# Reading an Interface Built Around a Tyrosine

On one face of this target, a tyrosine stands out from a helix among small, greasy neighbours. It is large and aromatic, yet it carries a polar hydroxyl, so a binder can meet it with hydrophobic packing, a hydrogen bond or both. The target is a DUF1330 domain-containing protein from an Actinomycetes bacterium, and the sequence shown may be one domain of it. The binder is a small helical protein of 82 residues.

Target sequence: MLYRTGDAMHYQMNFRSKLEESALDALIRELQRRGPFAEVGPVRIGPSAWSIELVPRSPGVVVGYASVAEFQSRACRHVEIDNVSRVDPSLQAASSW

Starting binder sequence: PRFLREMGRRLSRRERRRFVRFAHRFFRERGVRVSEAELNVFLLALRAGIVEDGIEFLARMAGISRRRLIRLIREAYREFRQ

The structures and the binding outcomes below all come from a structure prediction model; none was measured.

The tyrosine is the target's Y65. In the starting design, V41, A45, I50 and F57 of the binder all pack against it. V41 also reaches the target's V68 and A69, and A37 lies further along the same helix, near A69, Q72 and S73. L44 covers I81 and V84 on a target strand. Charges ring this core: the binder's R13 pairs with the target's D82, R17 with E80, and D53 with R86. Each design below changes one or two binder residues of the working design, which is the best so far.

## The tyrosine and the helices facing it

What happens if V41, on binder helix 3, becomes tryptophan while D53, on helix 4, becomes leucine (V41W, D53L)? The pair is predicted to be severely damaging, and the working design stays as it was. V41 had packed on the target's Y65, V68 and A69, and D53 on V61 with a salt bridge to R86. The model no longer places the binder reliably, so the new contacts can't be read. Tryptophan may simply be too bulky for V41's place, though the pair doesn't separate the two edits.

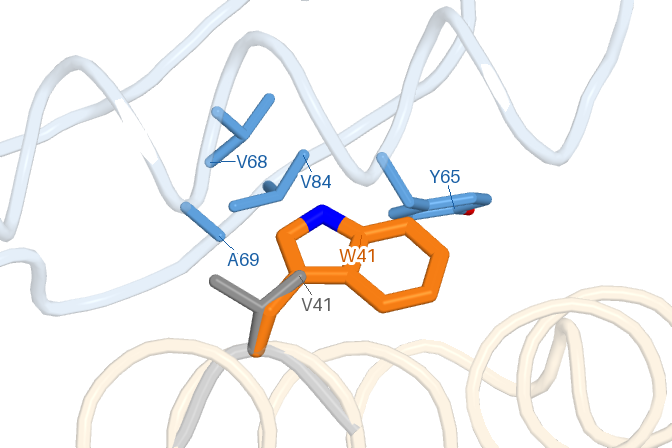
V41W, with the old side chain in gray, the new one in orange and the target's Y65, V68, A69 and V84 in blue, laid onto the earlier design's pose. Here and below, any dashes link polar atoms that lie close in one sampled model; the text counts only contacts that most of the models share.

Would a long, charged side chain do better at the same place, as V41R? Predicted affinity falls sharply, and the edit is dropped. Valine's packing on Y65, V68 and A69 gives way to an arrangement the model can't settle. A likely reason is that arginine brings a positive charge to a largely hydrophobic patch.

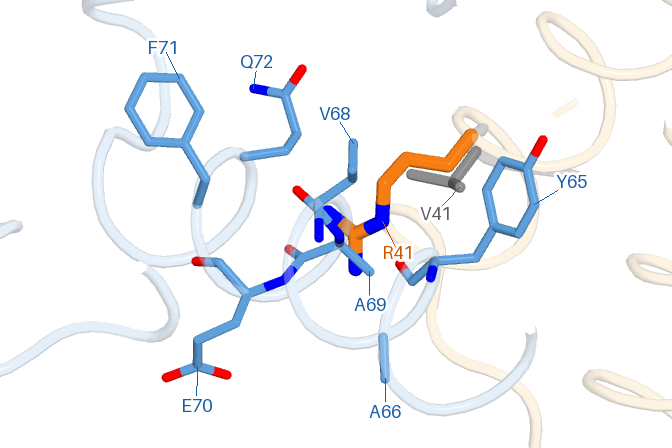
V41R laid onto the earlier design's pose, near the target's Y65, V68 and A69.

On helix 4, can E56 become methionine and F57 isoleucine (E56M, F57I)? This design is predicted to bind far more weakly, so neither edit is kept. E56 had rested on the target's V61 and V62, and F57 on Y65 and A66; no trustworthy placement replaces them. Isoleucine is greasy but not aromatic, which may matter beside a tyrosine, but E56M could share the blame.

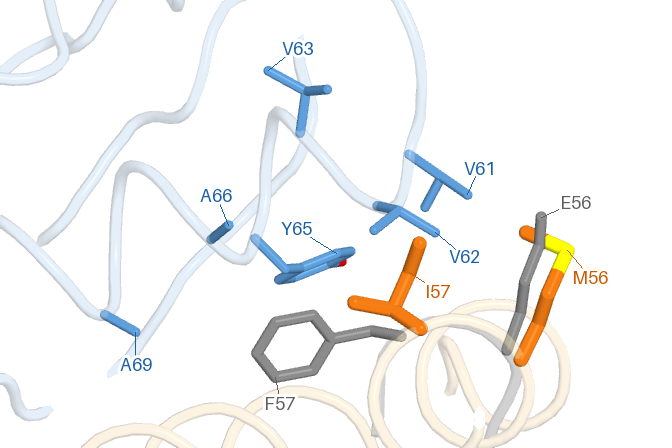
E56M and F57I laid onto the earlier design's pose, near the target's V61, V62, Y65 and A66.

## The edge of helix 4 and the loop

What if two charges go at once, with R16 on binder helix 2 becoming leucine and D53 on helix 4 becoming alanine (R16L, D53A)? The predicted effect is positive, and both edits are carried forward. The binder's R16 had only grazed the target's I81 and D82, and L16 has no lasting contact. A53 still packs on V61 but gives up the salt bridge to R86, and I50 loses its packing on Y65. The contacts lost don't explain the gain, and the pair leaves the credit undivided.

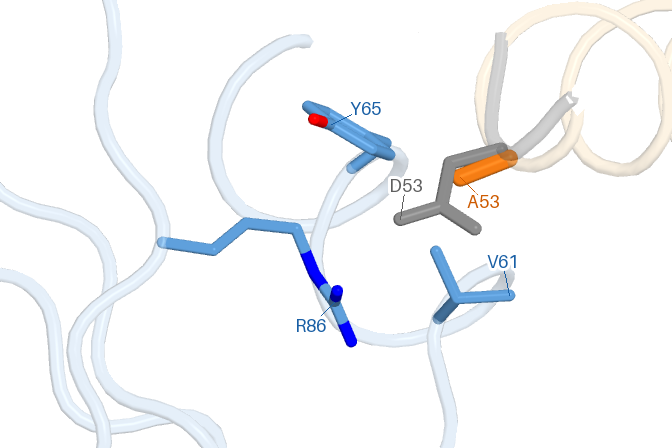
D53A, near the target's V61, Y65 and R86.

Does more bulk help at two lightly used positions, N40 on helix 3 and M61 on helix 4 (N40L, M61Y)? The pair is predicted to be highly deleterious, and the working design is unchanged. N40 had made slight contact with the target's Q72, and M61 with V62 and A66. The binder's position is now uncertain. Leucine can't offer Q72 the polar partner that asparagine can, and tyrosine may crowd its spot, but the two effects can't be told apart.

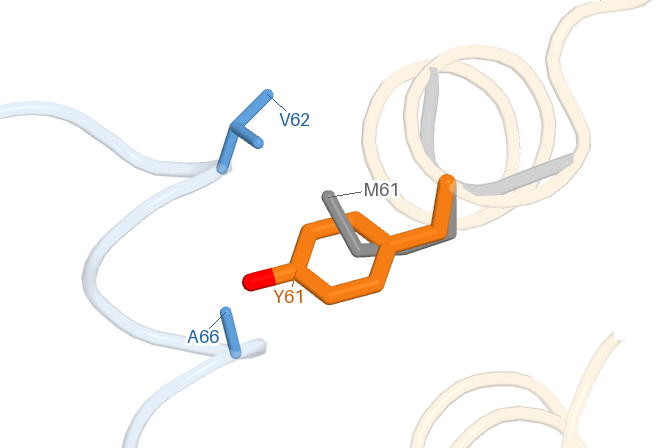
M61Y laid onto the earlier design's pose, near the target's V62 and A66.

How does the loop respond when I50 becomes asparagine, while R66 on helix 5 becomes glutamate (I50N, R66E)? This design is predicted to bind more tightly, and both edits join the working design. I50 had been packing on the target's R86; N50 instead forms a hydrogen bond with Y65. Residue 66 has no steady contact with the target before or after. The new bond is a plausible source of the gain, though R66E hasn't been tested apart from it.

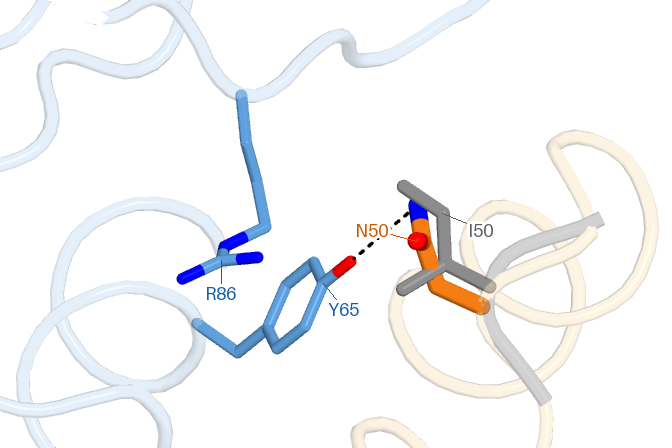
I50N, near the target's Y65 and R86.

What does F57, on helix 4, contribute by itself, if it becomes threonine (F57T)? A great deal, it seems: the edit is predicted to be very damaging and is not kept. Phenylalanine's packing on the target's Y65 and A66 is replaced by nothing the model can place with confidence. Threonine is smaller, more polar and not aromatic, so it probably can't fill the same greasy space.

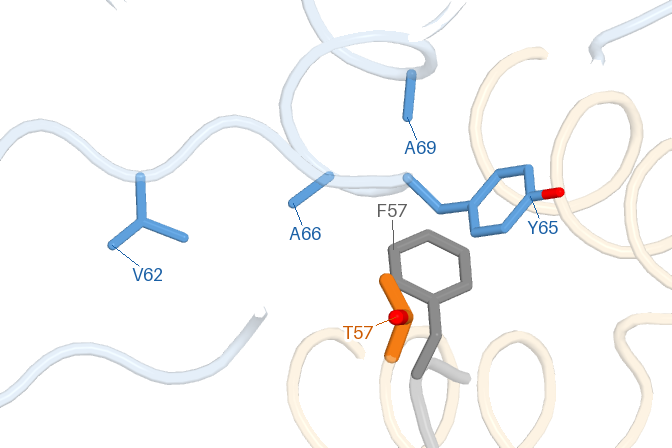
F57T, near the target's V62, Y65, A66 and A69.

Can A48, on helix 3, become phenylalanine while N50 in the loop returns to isoleucine (A48F, N50I)? Predicted affinity drops steeply, and both edits are discarded. A48 had lightly touched the target's V84, and N50 had held its hydrogen bond to Y65; the new placement is unreliable. Since an earlier working design carried I50, the bulk of F48 is the likelier problem, but this pair can't prove it.

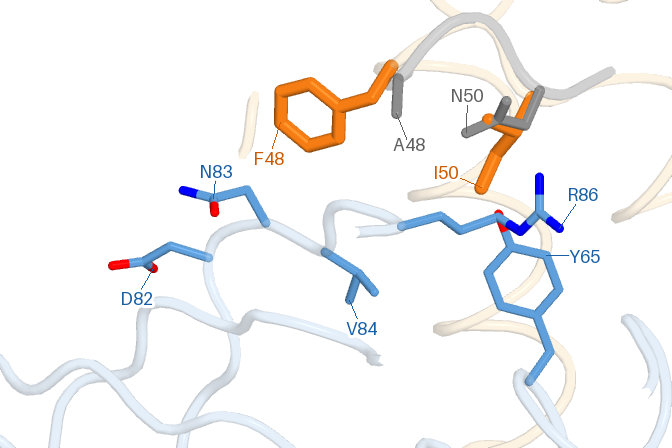
A48F and N50I laid onto the earlier design's pose, near the target's Y65, V84 and R86.

## Helix 3, from target helix to target strand

Does A37, on helix 3, have room to grow into methionine (A37M)? The edit is predicted to be deleterious, though not drastically, and alanine stays. M37 still packs on the target's Q72 and S73, just as A37 did, while the binder's R17 loses its packing on E80. The longer side chain may push neighbouring parts slightly out of place.

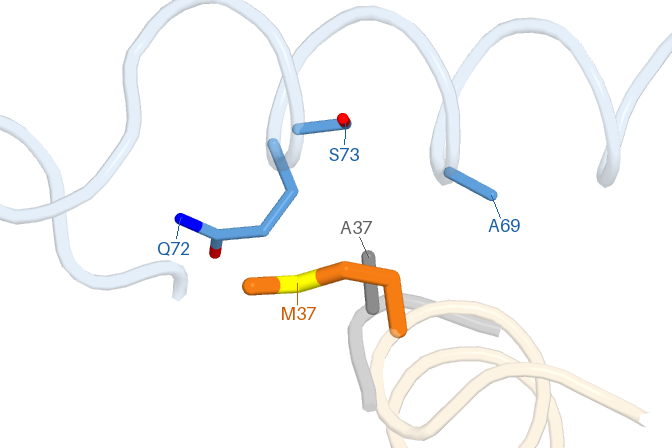
A37M, near the target's A69, Q72 and S73.

What if helix 3 turns more polar where it faces the strand, with L44 becoming glutamate and A48 glutamine (L44E, A48Q)? The design is predicted to bind more weakly, and the working design stands. L44 had packed on the target's I81 and V84; E44 only brushes D82, N83 and V84. Q48 does gain packing on S85 and a side-chain hydrogen bond to the backbone of R86. Nearby, A37 shifts its packing from Q72 to A69, and N40 picks up a hydrogen bond to Q72. These gains don't make up the difference, perhaps because E44 brings a negative charge near D82.

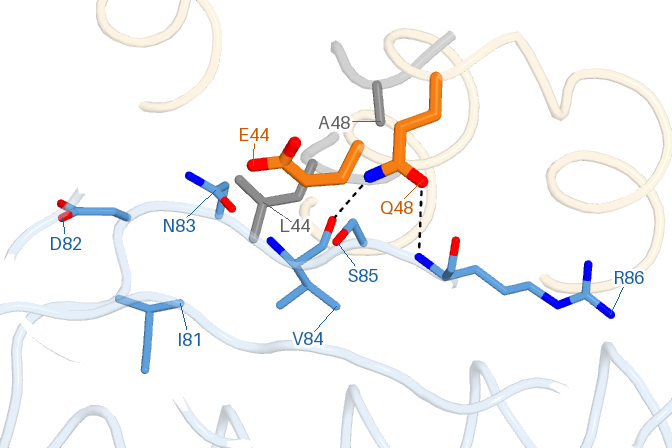
L44E and A48Q, near the target's D82, V84, S85 and R86.

Might a larger aromatic at L44 and a slightly larger A45, both on helix 3, fill the surface better (L44Y, A45V)? The predicted effect is strongly negative, and neither edit survives. L44 had covered the target's I81 and V84, and A45 had packed on Y65, but the model now finds no dependable arrangement. Both edits add size, so crowding is a fair guess, with no way to say which one matters more.

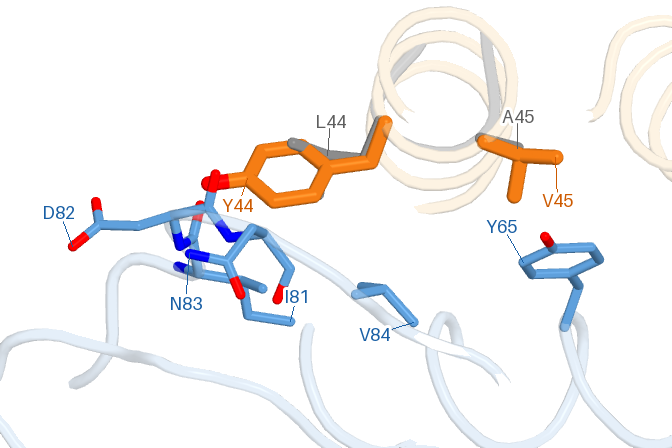
L44Y and A45V laid onto the earlier design's pose, near the target's Y65, I81 and V84.

Can A37 take an aromatic ring instead, as A37Y? It is predicted to be severely deleterious, and alanine remains. A37 had packed on the target's Q72 and S73, and tyrosine leaves the complex without a clear pose. Size again seems the simplest reason, since tyrosine is bulkier than methionine and fares worse here.

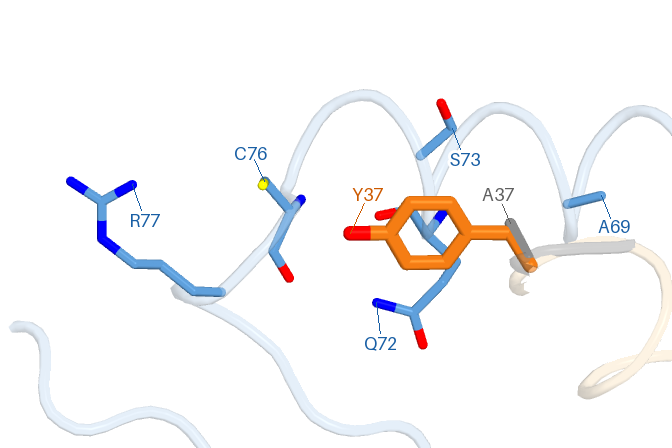
A37Y laid onto the earlier design's pose, near the target's A69, Q72 and S73.

Is A48, on helix 3, better as leucine when nothing else changes (A48L)? Far from it: predicted affinity falls heavily, and the edit is rejected. Alanine's light touch on the target's V84 is lost in an unsettled model. Leucine is hydrophobic, as V84 is, so polarity is an unlikely culprit and lack of room a likelier one.

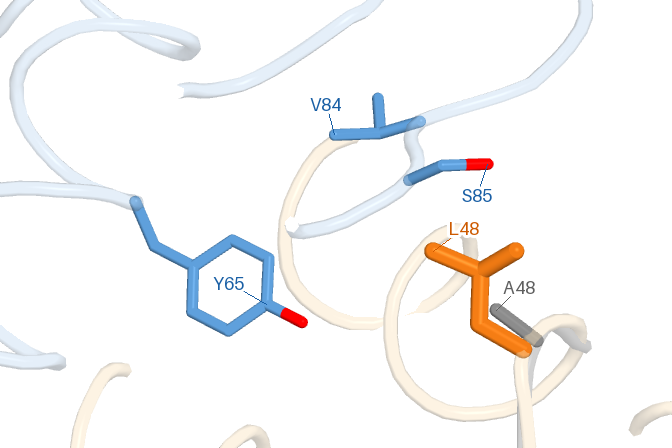
A48L laid onto the earlier design's pose, near the target's Y65, V84 and S85.

## V41 and its surroundings

Could V41 be a smaller aromatic than tryptophan, as V41F? This too is predicted to be badly damaging, and valine is kept. The old packing on the target's Y65, V68 and A69 is not replaced by any contact that can be trusted. Phenylalanine matches the patch in character but not in size, which suggests that space is tight.

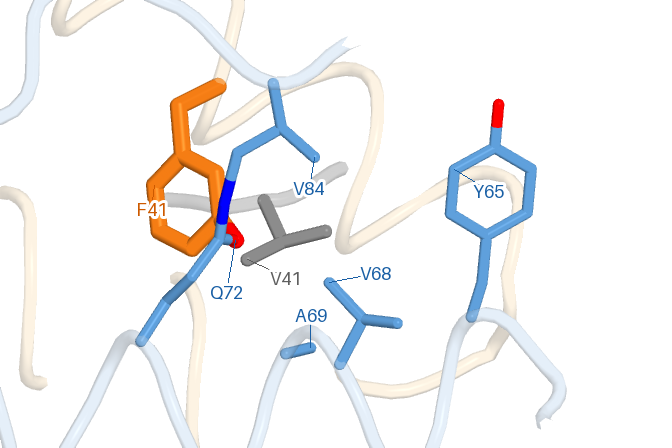
V41F, near the target's Y65, V68 and A69.

What follows when E38 becomes arginine and L44 threonine, both on helix 3 (E38R, L44T)? The pair is predicted to bind far more weakly and is set aside. E38 had barely met the target's A69, while L44 had packed on I81 and V84; the model offers no firm replacement. Threonine is smaller and more polar than leucine, so poorer cover of the strand is one possible reason, with E38R's share unknown.

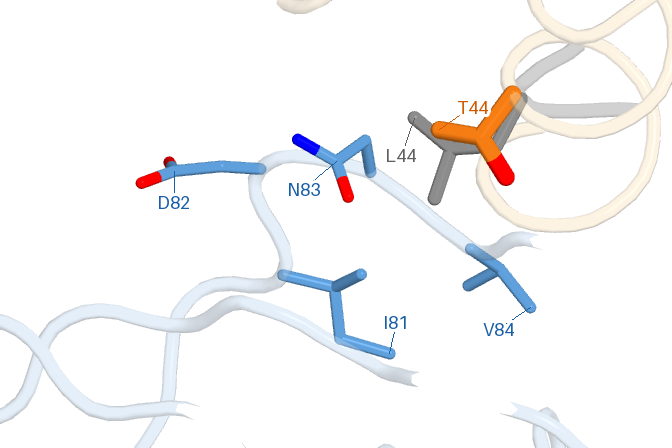
L44T, near the target's I81, D82, N83 and V84.

Does A53, on helix 4, gain from being leucine (A53L)? The edit is predicted to be neutral, so the working design keeps alanine. L53 holds the packing on the target's V61 and adds some on R86. The extra contact brings no predicted benefit, and the contacts don't say why.

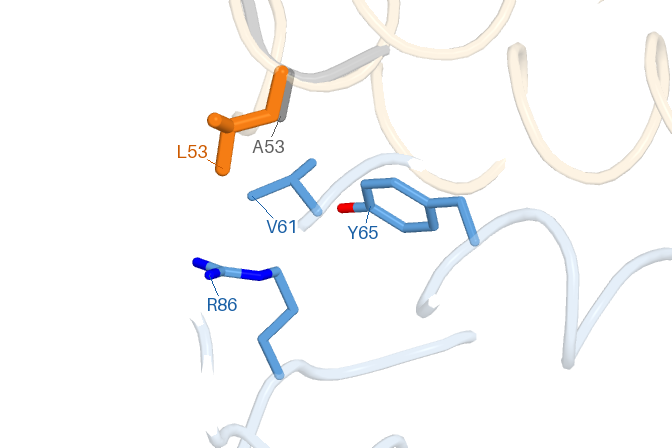
A53L, near the target's V61, Y65 and R86.

What if E38, on helix 3, loses its charge but keeps nearly its size, as E38Q? Predicted affinity rises, and the edit is carried forward. Q38 touches the target's A69 as faintly as E38 did. Elsewhere, the binder's E56 gains packing on V61, while R17 loses its packing on E80 and no longer sits close to the like-charged R16 of the target. Dropping a charge beside a small hydrophobic residue may help, but the direct contacts explain little.

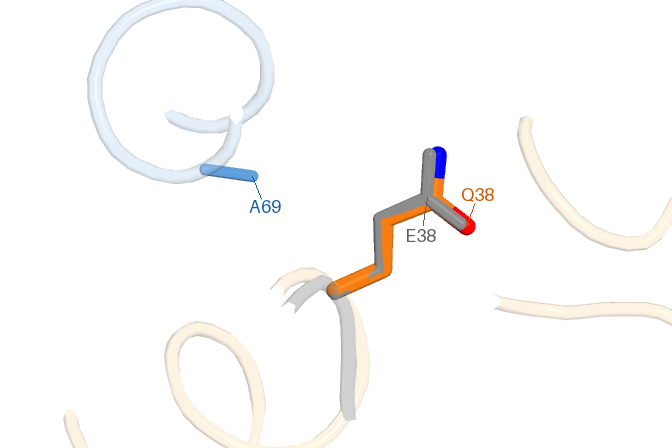
E38Q, near the target's A69.

Can V41 shrink to alanine while E56, on helix 4, becomes lysine (V41A, E56K)? The combination is predicted to be very harmful, and neither edit is adopted. A41 still packs on the target's V68 and A69 but loses Y65, and K56 only skims V61 and V62, where E56 had packed. The binder's R17 is again close to the target's R16. Alanine is probably too small to reach the tyrosine, though E56K may contribute as much.

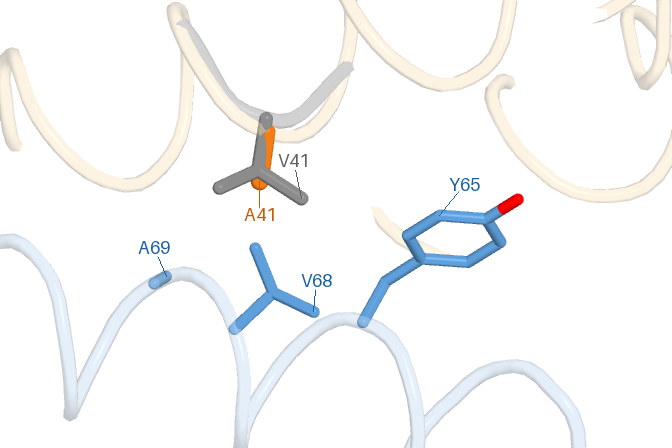
V41A, near the target's Y65, V68 and A69.

## The complete interface

The best design overall is the one that took up E38Q. It carries R16L, E38Q, I50N, D53A and R66E, and is predicted to bind far more tightly than the start, with a confidently modelled interface.

Final binder sequence: PRFLREMGRRLSRRELRRFVRFAHRFFRERGVRVSEAQLNVFLLALRAGNVEAGIEFLARMAGISERRLIRLIREAYREFRQ

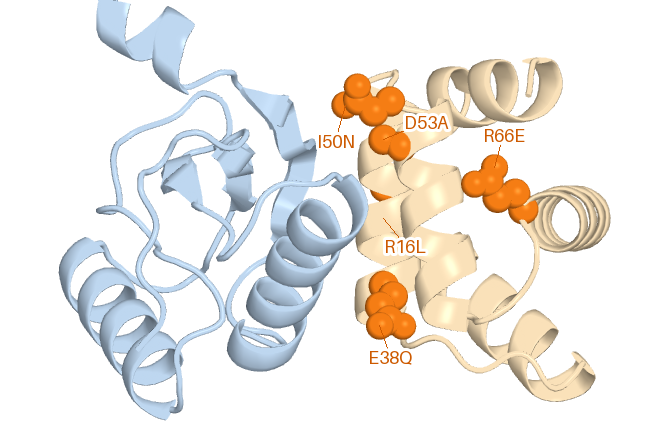
The whole final complex, with the target in pale blue, the binder in pale orange and the side chains that differ from the start as orange spheres.

## What this target wants from a binder

The predictions favor a snug, mostly hydrophobic core around the target's Y65. Position 41 wants valine: phenylalanine and arginine each fail alone, and tryptophan and alanine fail in pairs. Position 57 wants phenylalanine, since threonine fails alone and isoleucine fails alongside E56M.

Where helix 3 runs close to the target, small is better. Alanine is favored at 37 over methionine and, more strongly, over tyrosine, and at 48 over leucine. Alanine at 45 looks sensible too, but valine was tried there only with L44Y. Leucine at 44 suits the target's I81 and V84; glutamate, tyrosine and threonine all did worse, though always with a second edit.

Polar groups help where they have a partner or replace an idle charge. Asparagine at 50 can bond with Y65, although it arrived with R66E. Glutamine is favored over glutamate at 38. At 53 a salt bridge to R86 appears dispensable: alanine came in with R16L as part of a gain, and leucine does about as well as alanine.

The binder's R13 and R17 pair with the target's D82 and E80, and R60 packs on V62. None of the three was varied, so keeping them is caution rather than a tested lesson. Above all, the predictions advise against adding bulk to helix 3 where it already fits closely, and against putting charge into the greasy patch beside the tyrosine.